Scientist: Covering a protein surface means displacing water, which is favorable over oily side chains but costly wherever a polar group is left without a partner. The site on nicotinamide-nucleotide adenylyltransferase from Pyrococcus abyssi presents both kinds of group.

The target sequence is: MIRGLFVGRFQPVHKGHIKALEFVFSQVDEVIIGIGSAQASHTLKNPFTTGERMEMLIRAIEEAGFKKRYYLVPLPDINFNAIWVPYVESMVPKFHVVFTGNSLVAQLFRERGYKVVVQPMFRKDILSATEIRRRMIAGEPWEDLVPKSVVEYIKEIKGVERLRNLATNLESSEKELQAPIRIPEF

The starting design, a 90-residue minibinder, is: SSGNFPYSLPEAELDSLFDPETGLLDFERFRRVLRRAARSLSDSQLYDVAGQVLVEMIRRMREHGRSPQEILQALRRGIAIEERVLRRKQ

Here is the predicted structure of the unmutated complex.
């Protein structure tokens, strides 16, 4: 039995993530989906809570028809790259291979002796959570980039309105940002 | 093994930092060890010592059946100590 690890922020989950997960599910028996920066919500870069991101992933995976067992595991940031892999190991079931498009993640796991499969970035210019959030704020079309069931959920929680309100409040406040260990978006 | 750091504490000193029944780090002793080390070690060497101790803490806590939540709380506490020691070193 082979278990793969796939880590992302999913802010929100989008069709690029699902395409990547399709490949991951085809290569392994079970998948651990790590939800990075799990402590963060209600910011421009992290508008959705971990619970909301878990609901989005559950809906997206069901919509995609993936049938293999998977785990959703929150991974709060810890600000210490050298121990990040042992930290992840303490948070998740045993895994054998890491799938990532992130060079820092790949490096950290390779240095610890893991097999790492670097994933190609499907349509990175359009399919990124950063671009999707930008479109939500700007009133530009974003729904085609996101699974239908996730679009419905984002509307149910008034997620676009939340993100626009965050953008307005940021313009009137100080813009100091923390830089913990970050899982880059794709 | 659990991590590979270029600069590390002697095994006996490392072992003395941990509660044998819980796997939990003695955080006050850890702080004192780091403060003593900070007087003679570079920032990079201090980072290595802290990393060595925290990886060993994770290993021992897992071995003793501590929950992921407990391990995360302990990590945050240990990392905060290292950050404060490093800041005061300057």
């Amino acid at each position: 039995m082979i278990r793969g690890l796939f880590v992302g922020r999913f802010q929100p989950v989008h069709k690029g993530h699902i395409k990547a997960l399709e490949f991951v599910f085809s290569q392994v028996d079970e998948v651990i989906i790590g939800i990075g920066s799990a402590q963060a919500s209600h910011t421009l870069k992290n508008p959705f809570t971990t619970g909301e991101r878990m609901e989005m992933l559950i809906r997206a995976i069901e919509e995609a028809g993936f049938k293999k067992r998977y785990y959703l595991v929150p991974l709060p940031d810890i600000n210490f790259n050298a121990i990040w892999v042992p930290y992840v190991e303490s948070m998740v079931p045993k895994f054998h291979v890491v799938f990532t498009g992130n060079s820092l993640v790949a490096q950290l796991f390779r240095e610890r002796g893991y097999k790492v499969v670097v994933q190609p970035m499907f349509r990175k210019d359009i399919l990124s959570a950063t671009e999707i959030r930008r479109r939500m704020i700007a009133g530009e079309p974003w729904e085609d980039l996101v699974p239908k069931s996730v679009v419905e959920y984002i509307k149910e929680i008034k997620g676009v309105e939340r993100l626009r309100n965050l953008a307005t409040n940021l313009e009137s406040s100080e813009k100091e940002l923390q830089a913990p260990i970050r899982i880059p978006e794709f | 093994s659990s991590g590979n750091f270029p600069y590390s504490l002697p095994e006996a000193e490392l072992d003395s930092l941990f509660d044998p029944e819980t796997g939990l780090l003695d955080f006050e002793r850890f702080r004192r060890v780091l403060r003593r080390a900070a007087r003679s070690l570079s920032d990079s060497q201090l980072y290595d010592v802290a990393g060595q101790v925290l990886v060993e803490m994770i290993r021992r806590m897992r071995e003793h059946g501590r929950s992921p939540q407990e391990i995360l709380q302990a990590l945050r506490r240990g990392i905060a100590i290292e950050e404060r020691v490093l800041r005061r070193k300057q």

How do they meet?

Colleague: The structures are computed, and each substitution's effect is inferred from the predicted interface rather than measured. From binder helix 3, Tyr47, Ala50 and Leu54 lie against target Phe80, while Val55 and Ile58 cover the area around target Ile83 and Pro86. Binder Arg62 hydrogen-bonds to the backbone of target Glu89. From helix 4, Leu72 and Leu75 meet target Tyr87, and Ile79 meets target Ile78 and Phe80.

Scientist: What happens with E63Q and R66K in the binder?

Colleague: That variant scores about level with the start, which remains the running best. Neither position 63 in helix 3 nor position 66 in the following loop steadily touches the target, before or after. Elsewhere, binder Tyr47 gains a hydrogen bond to the backbone of target Asn81, while binder Arg62 loses its bond to target Glu89.

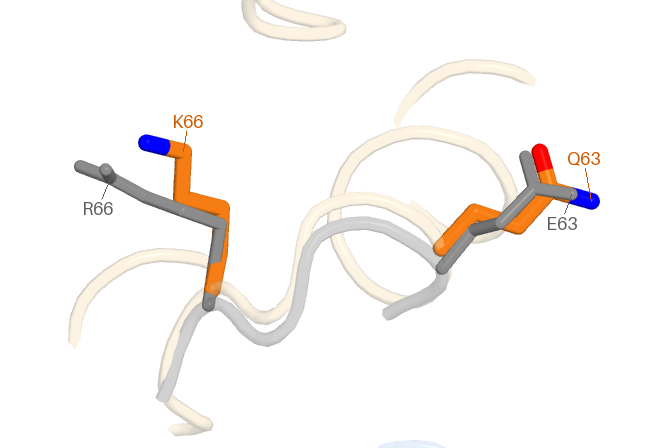
E63Q and R66K, with old side chains gray and new ones orange; target residues, otherwise blue, are too distant to be drawn. Here and below, any dashes link polar atoms that lie close in one sampled model; a bond that most other predictions lack is treated as absent in the text.

Scientist: How about G51W with L72I?

Colleague: The pair scores far below the running best and is dropped. Binder Gly51 in helix 3 grazed target Phe80 and Ile83, and binder Leu72 rested on target Pro76 and Tyr87. The variant has no reliable placement on the target. Tryptophan may not fit where glycine sat, or isoleucine's branching near the backbone may spoil the packing, but the effects cannot be separated.

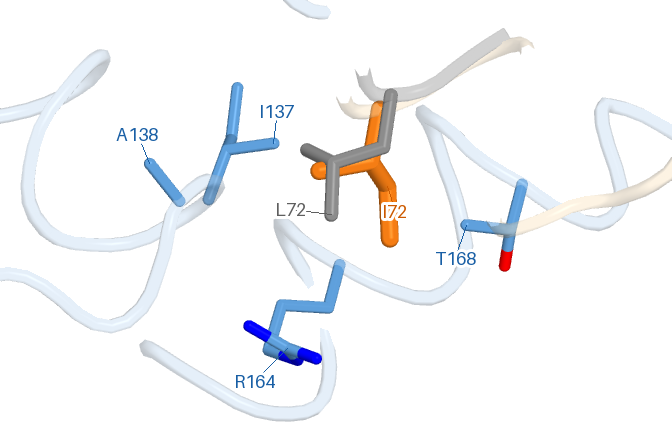
L72I, with the old binder overlaid on the new pose, near target Ile137, Ala138, Arg164 and Thr168.

Scientist: And R84E alone?

Colleague: It scores much the same as the running best and is not kept. Position 84 in binder helix 4 has no lasting target contact with either charge, which may be why the reversal is tolerated. Binder Ile79 trades target Ile78 for Asn79, and binder Arg62 again loses its hydrogen bond.

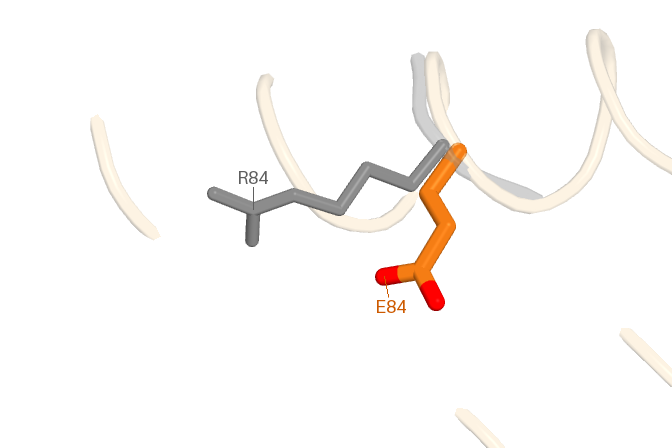
R84E, with no target residue near enough to be drawn.

Scientist: What does F5W do?

Colleague: This one scores above the start and becomes the running best. Phe5, in the binder's N-terminal loop, touched target Ala82. Tryptophan keeps that contact and also reaches target Ile83, so the larger ring plausibly helps by covering more nonpolar surface.

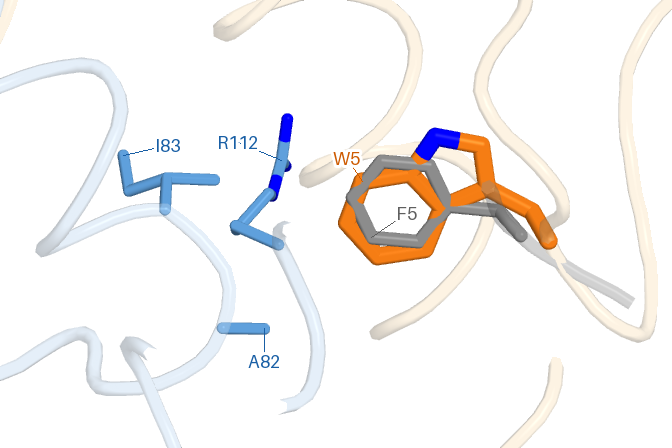
F5W beside target Ala82, Ile83 and Arg112.

Scientist: What about L75A and I79V, both in helix 4?

Colleague: Together they score below the running best and are set aside. Binder Leu75 lay against target Tyr87, whereas alanine only brushes target Ile83. Binder Ile79 spanned target Ile78, Phe80 and Ile83, and valine retains just Phe80. Binder Ile58 picks up target Ile83 and Tyr87, but binder Trp5 loses Ile83, and Arg62 exchanges its hydrogen bond for packing against target Glu89. Shrinking both neighbors probably leaves the patch underfilled.

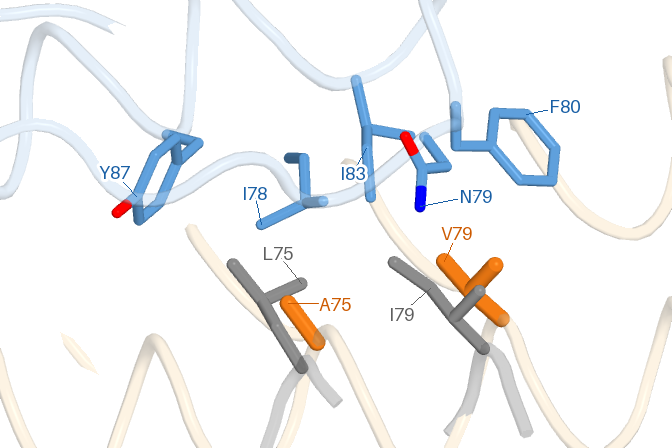
I79V and L75A with target Ile78, Asn79, Phe80, Ile83 and Tyr87.

Scientist: How do Y47L and I79L fare?

Colleague: They score below the running best, so neither is kept. Binder Tyr47 contacted target Phe80 and Ala82 and hydrogen-bonded to the Ala82 backbone. Leucine has neither ring nor hydroxyl and hardly reaches Phe80. At binder position 79, leucine keeps target Ile78 and Phe80 but misses Ile83. Binder Ala50 and Leu54 also come off Phe80. A new salt bridge from binder Arg62 to target Glu89 apparently cannot make up for the lost packing.

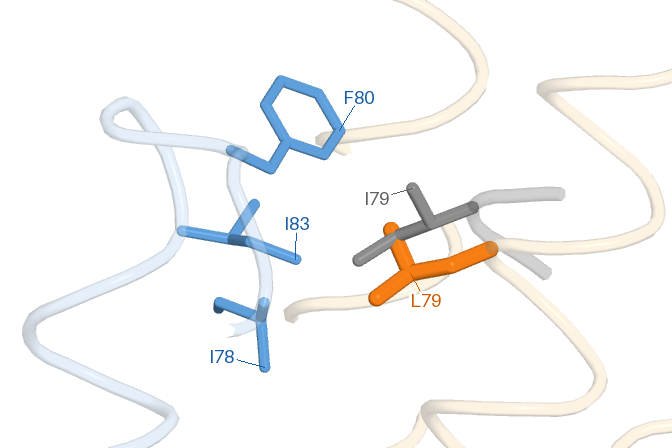
I79L with target Ile78, Phe80 and Ile83.

Scientist: And W5F combined with Y47E?

Colleague: That combination scores far below the running best and is discarded. Binder Trp5 and Tyr47 had covered target Phe80, Ala82 and Ile83 between them, and now the binder's position is uncertain. Phenylalanine at position 5 was compatible with the starting interface, so I suspect the glutamate, whose charge would be costly to bury beside Phe80.

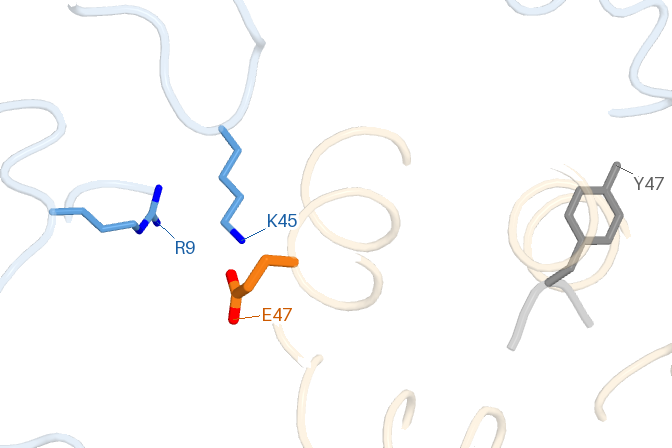
Y47E, with the old binder overlaid on the new pose, near target Arg9 and Lys45.

Scientist: What comes of A50I with E83Q?

Colleague: The variant scores far below the running best, which stays in place. Binder position 50 touches target Phe80 as either residue. In helix 4, Glu83 skimmed target Asn79, while glutamine meets target Ile181. Binder Trp5 loses target Ile83, and binder Ile71 loses target Ser90. Extra bulk at position 50 might shift the binder, though neither substitution is tested alone.

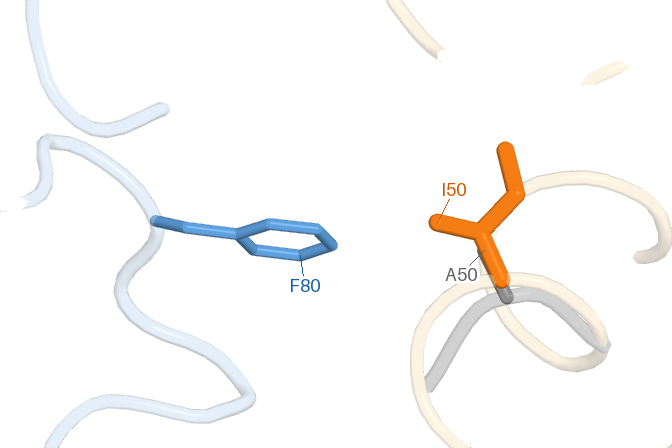
A50I beside target Phe80.

Scientist: How about Y47V and L75D?

Colleague: These also score far below the running best and are dropped. No dependable arrangement emerges, so only the old contacts offer clues. Valine cannot reproduce binder Tyr47's ring packing or side-chain hydrogen bond. Aspartate, a poor helix former, puts a charge where binder Leu75 met target Tyr87. Either could be damaging.

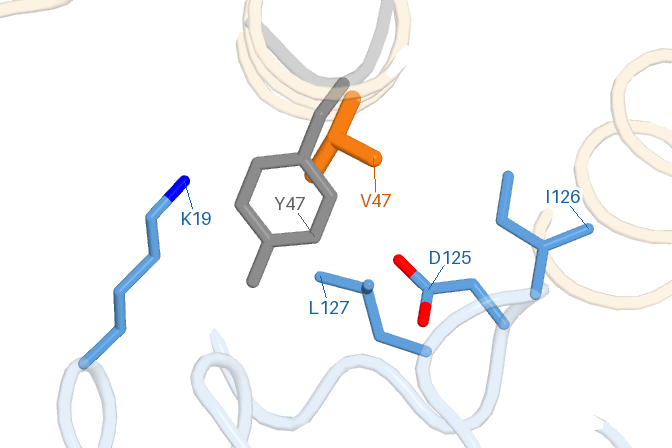
Y47V, with the old binder overlaid on the new pose, near target Lys19, Asp125, Ile126 and Leu127.

Scientist: What about L75A with E82Y?

Colleague: Scoring slightly above the running best, this variant takes its place. Binder position 75 again gives up target Tyr87 and only brushes Ile83. Further along helix 4, Glu82 had no steady partner, but tyrosine lies against target Phe80. Binder Arg76 gains a hydrogen bond to the backbone of target Asp77, and binder Ile58 reaches target Ile83, while binder Trp5 loses Ile83 and Leu54 loses Phe80. The new aromatic contact may offset the smaller residue at 75, but the credit belongs to the pair.

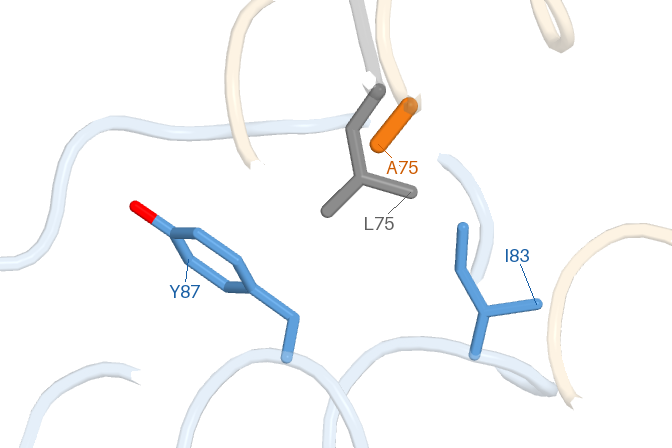
L75A with target Ile83 and Tyr87.

Scientist: And W5F with R84E?

Colleague: They score slightly above the running best, and both are carried forward. Either ring at binder position 5 touches target Ala82, and position 84 still has no steady contact. Tryptophan had already lost its reach to target Ile83, which may be why it is now dispensable. The contacts do not explain the gain itself.

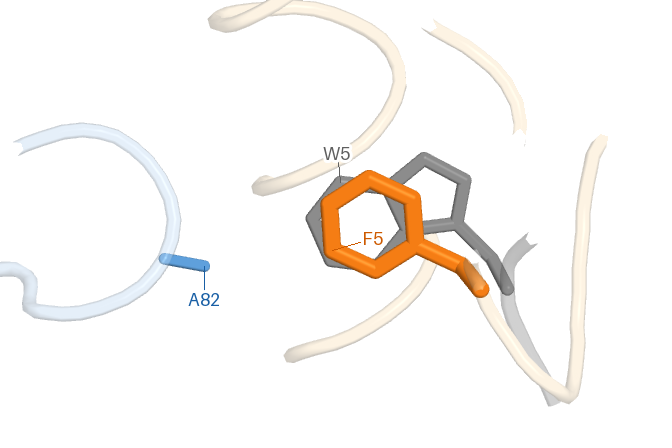
W5F beside target Ala82.

Scientist: What do R66K and R88E do?

Colleague: The result scores on a par with the running best, so neither stays. Binder loop position 66 and helix 4 position 88 make no lasting target contact in either form. Binder Arg62 stops packing against target Glu89, with little apparent consequence.

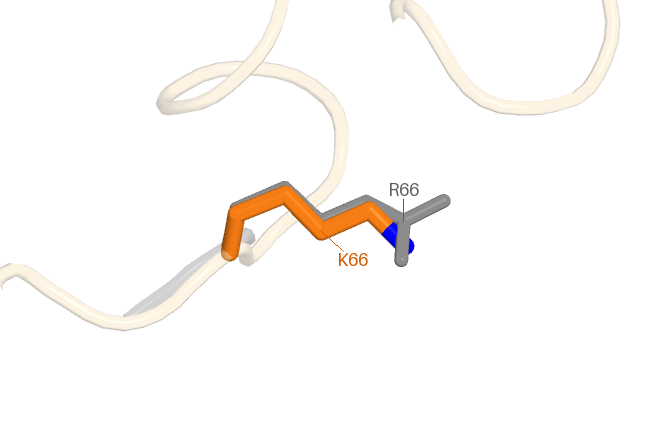
R66K, with no target residue near enough to be drawn.

Scientist: How does Q45S with I79H fare?

Colleague: It scores far below the running best and is not kept. Position 45 in binder helix 3 has no steady contact either way. Binder Ile79 lay against target Phe80 and Ile83. Histidine keeps Phe80 but leaves Ile83, instead touching target Asn79 and hydrogen-bonding to its backbone. Binder Leu54 regains Phe80 as Ala50 loses it. A polar ring in this oily patch is the likelier cause, although Q45S cannot be excluded.

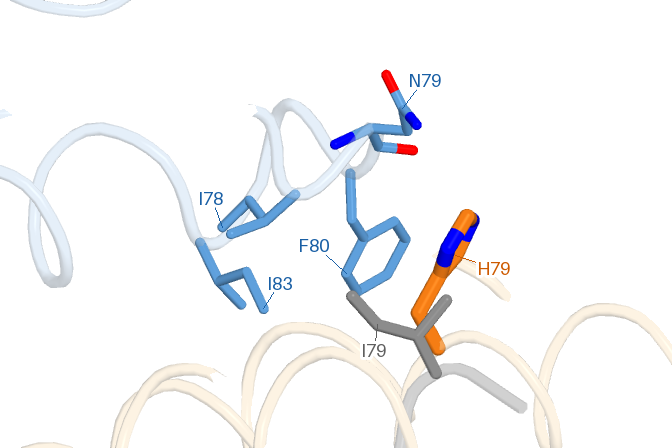
I79H with target Ile78, Asn79, Phe80 and Ile83.

Scientist: And S1E?

Colleague: That substitution scores below the running best and is dropped. Serine at the binder's N-terminus only grazed target Arg112, whereas glutamate hydrogen-bonds to it through its own backbone. Binder Tyr47, Ala75 and Glu83 gain contacts with target Ile181, Ile78 and Pro180 respectively, while binder Leu72 loses Ile78. These mostly added contacts do not account for the decline.

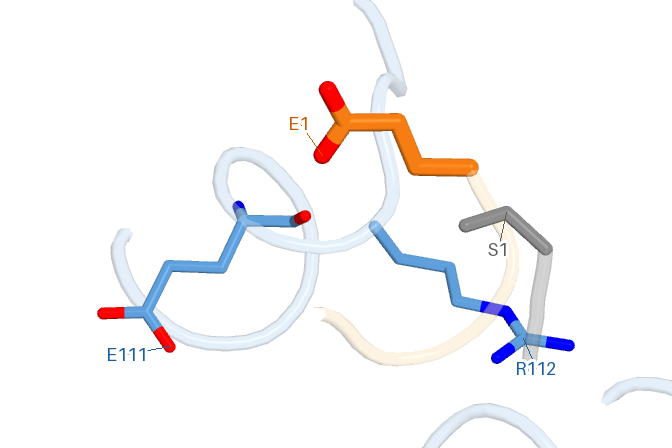
S1E with target Glu111 and Arg112.

Scientist: Which design comes out best overall?

Colleague: The one carrying L75A, E82Y and R84E, with position 5 back to phenylalanine. It scores far above the start, and its interface is predicted with confidence.

Its sequence is: SSGNFPYSLPEAELDSLFDPETGLLDFERFRRVLRRAARSLSDSQLYDVAGQVLVEMIRRMREHGRSPQEILQAARRGIAIYEEVLRRKQ

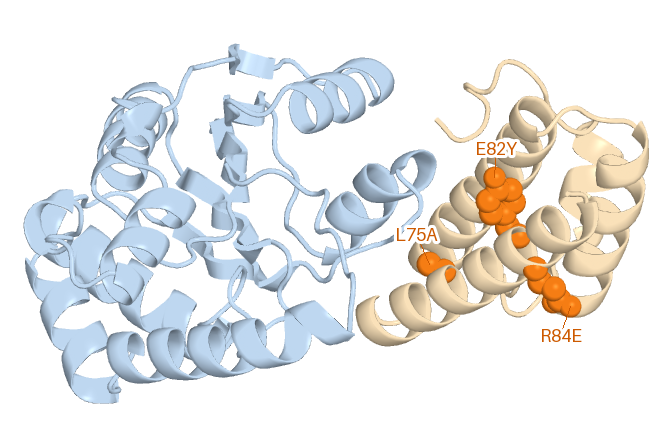
The whole final complex, with the target pale blue, the binder pale orange and side chains that differ from the start as orange spheres.

Scientist: So what does this target want from a binder?

Colleague: The predictions favor a closely fitted nonpolar face over target Phe80, Ile83, Pro86 and Tyr87. Around Phe80, the binder offers aromatic rings at 47 and 82, a small alanine at 50 and isoleucine at 79. Aliphatic binder residues at 54, 55, 58, 71 and 72 cover the rest, and an aromatic residue at 5 meets target Ala82. Binder Tyr47, Arg62 and Arg76 add hydrogen bonds to the target backbone at Ala82, Glu89 and Asp77.

With the caution that most substitutions come in pairs, the predictions argue against replacing binder Tyr47 or Ile79, adding bulk at 50 or 51, or placing an acidic residue at 75 or 1. They tolerate the polar swaps at 63, 66, 84 and 88, and alanine at 75 when it accompanies Tyr82. Above all, they favor preserving the packing around target Phe80 and Ile83 over trading it for a new hydrogen bond or salt bridge.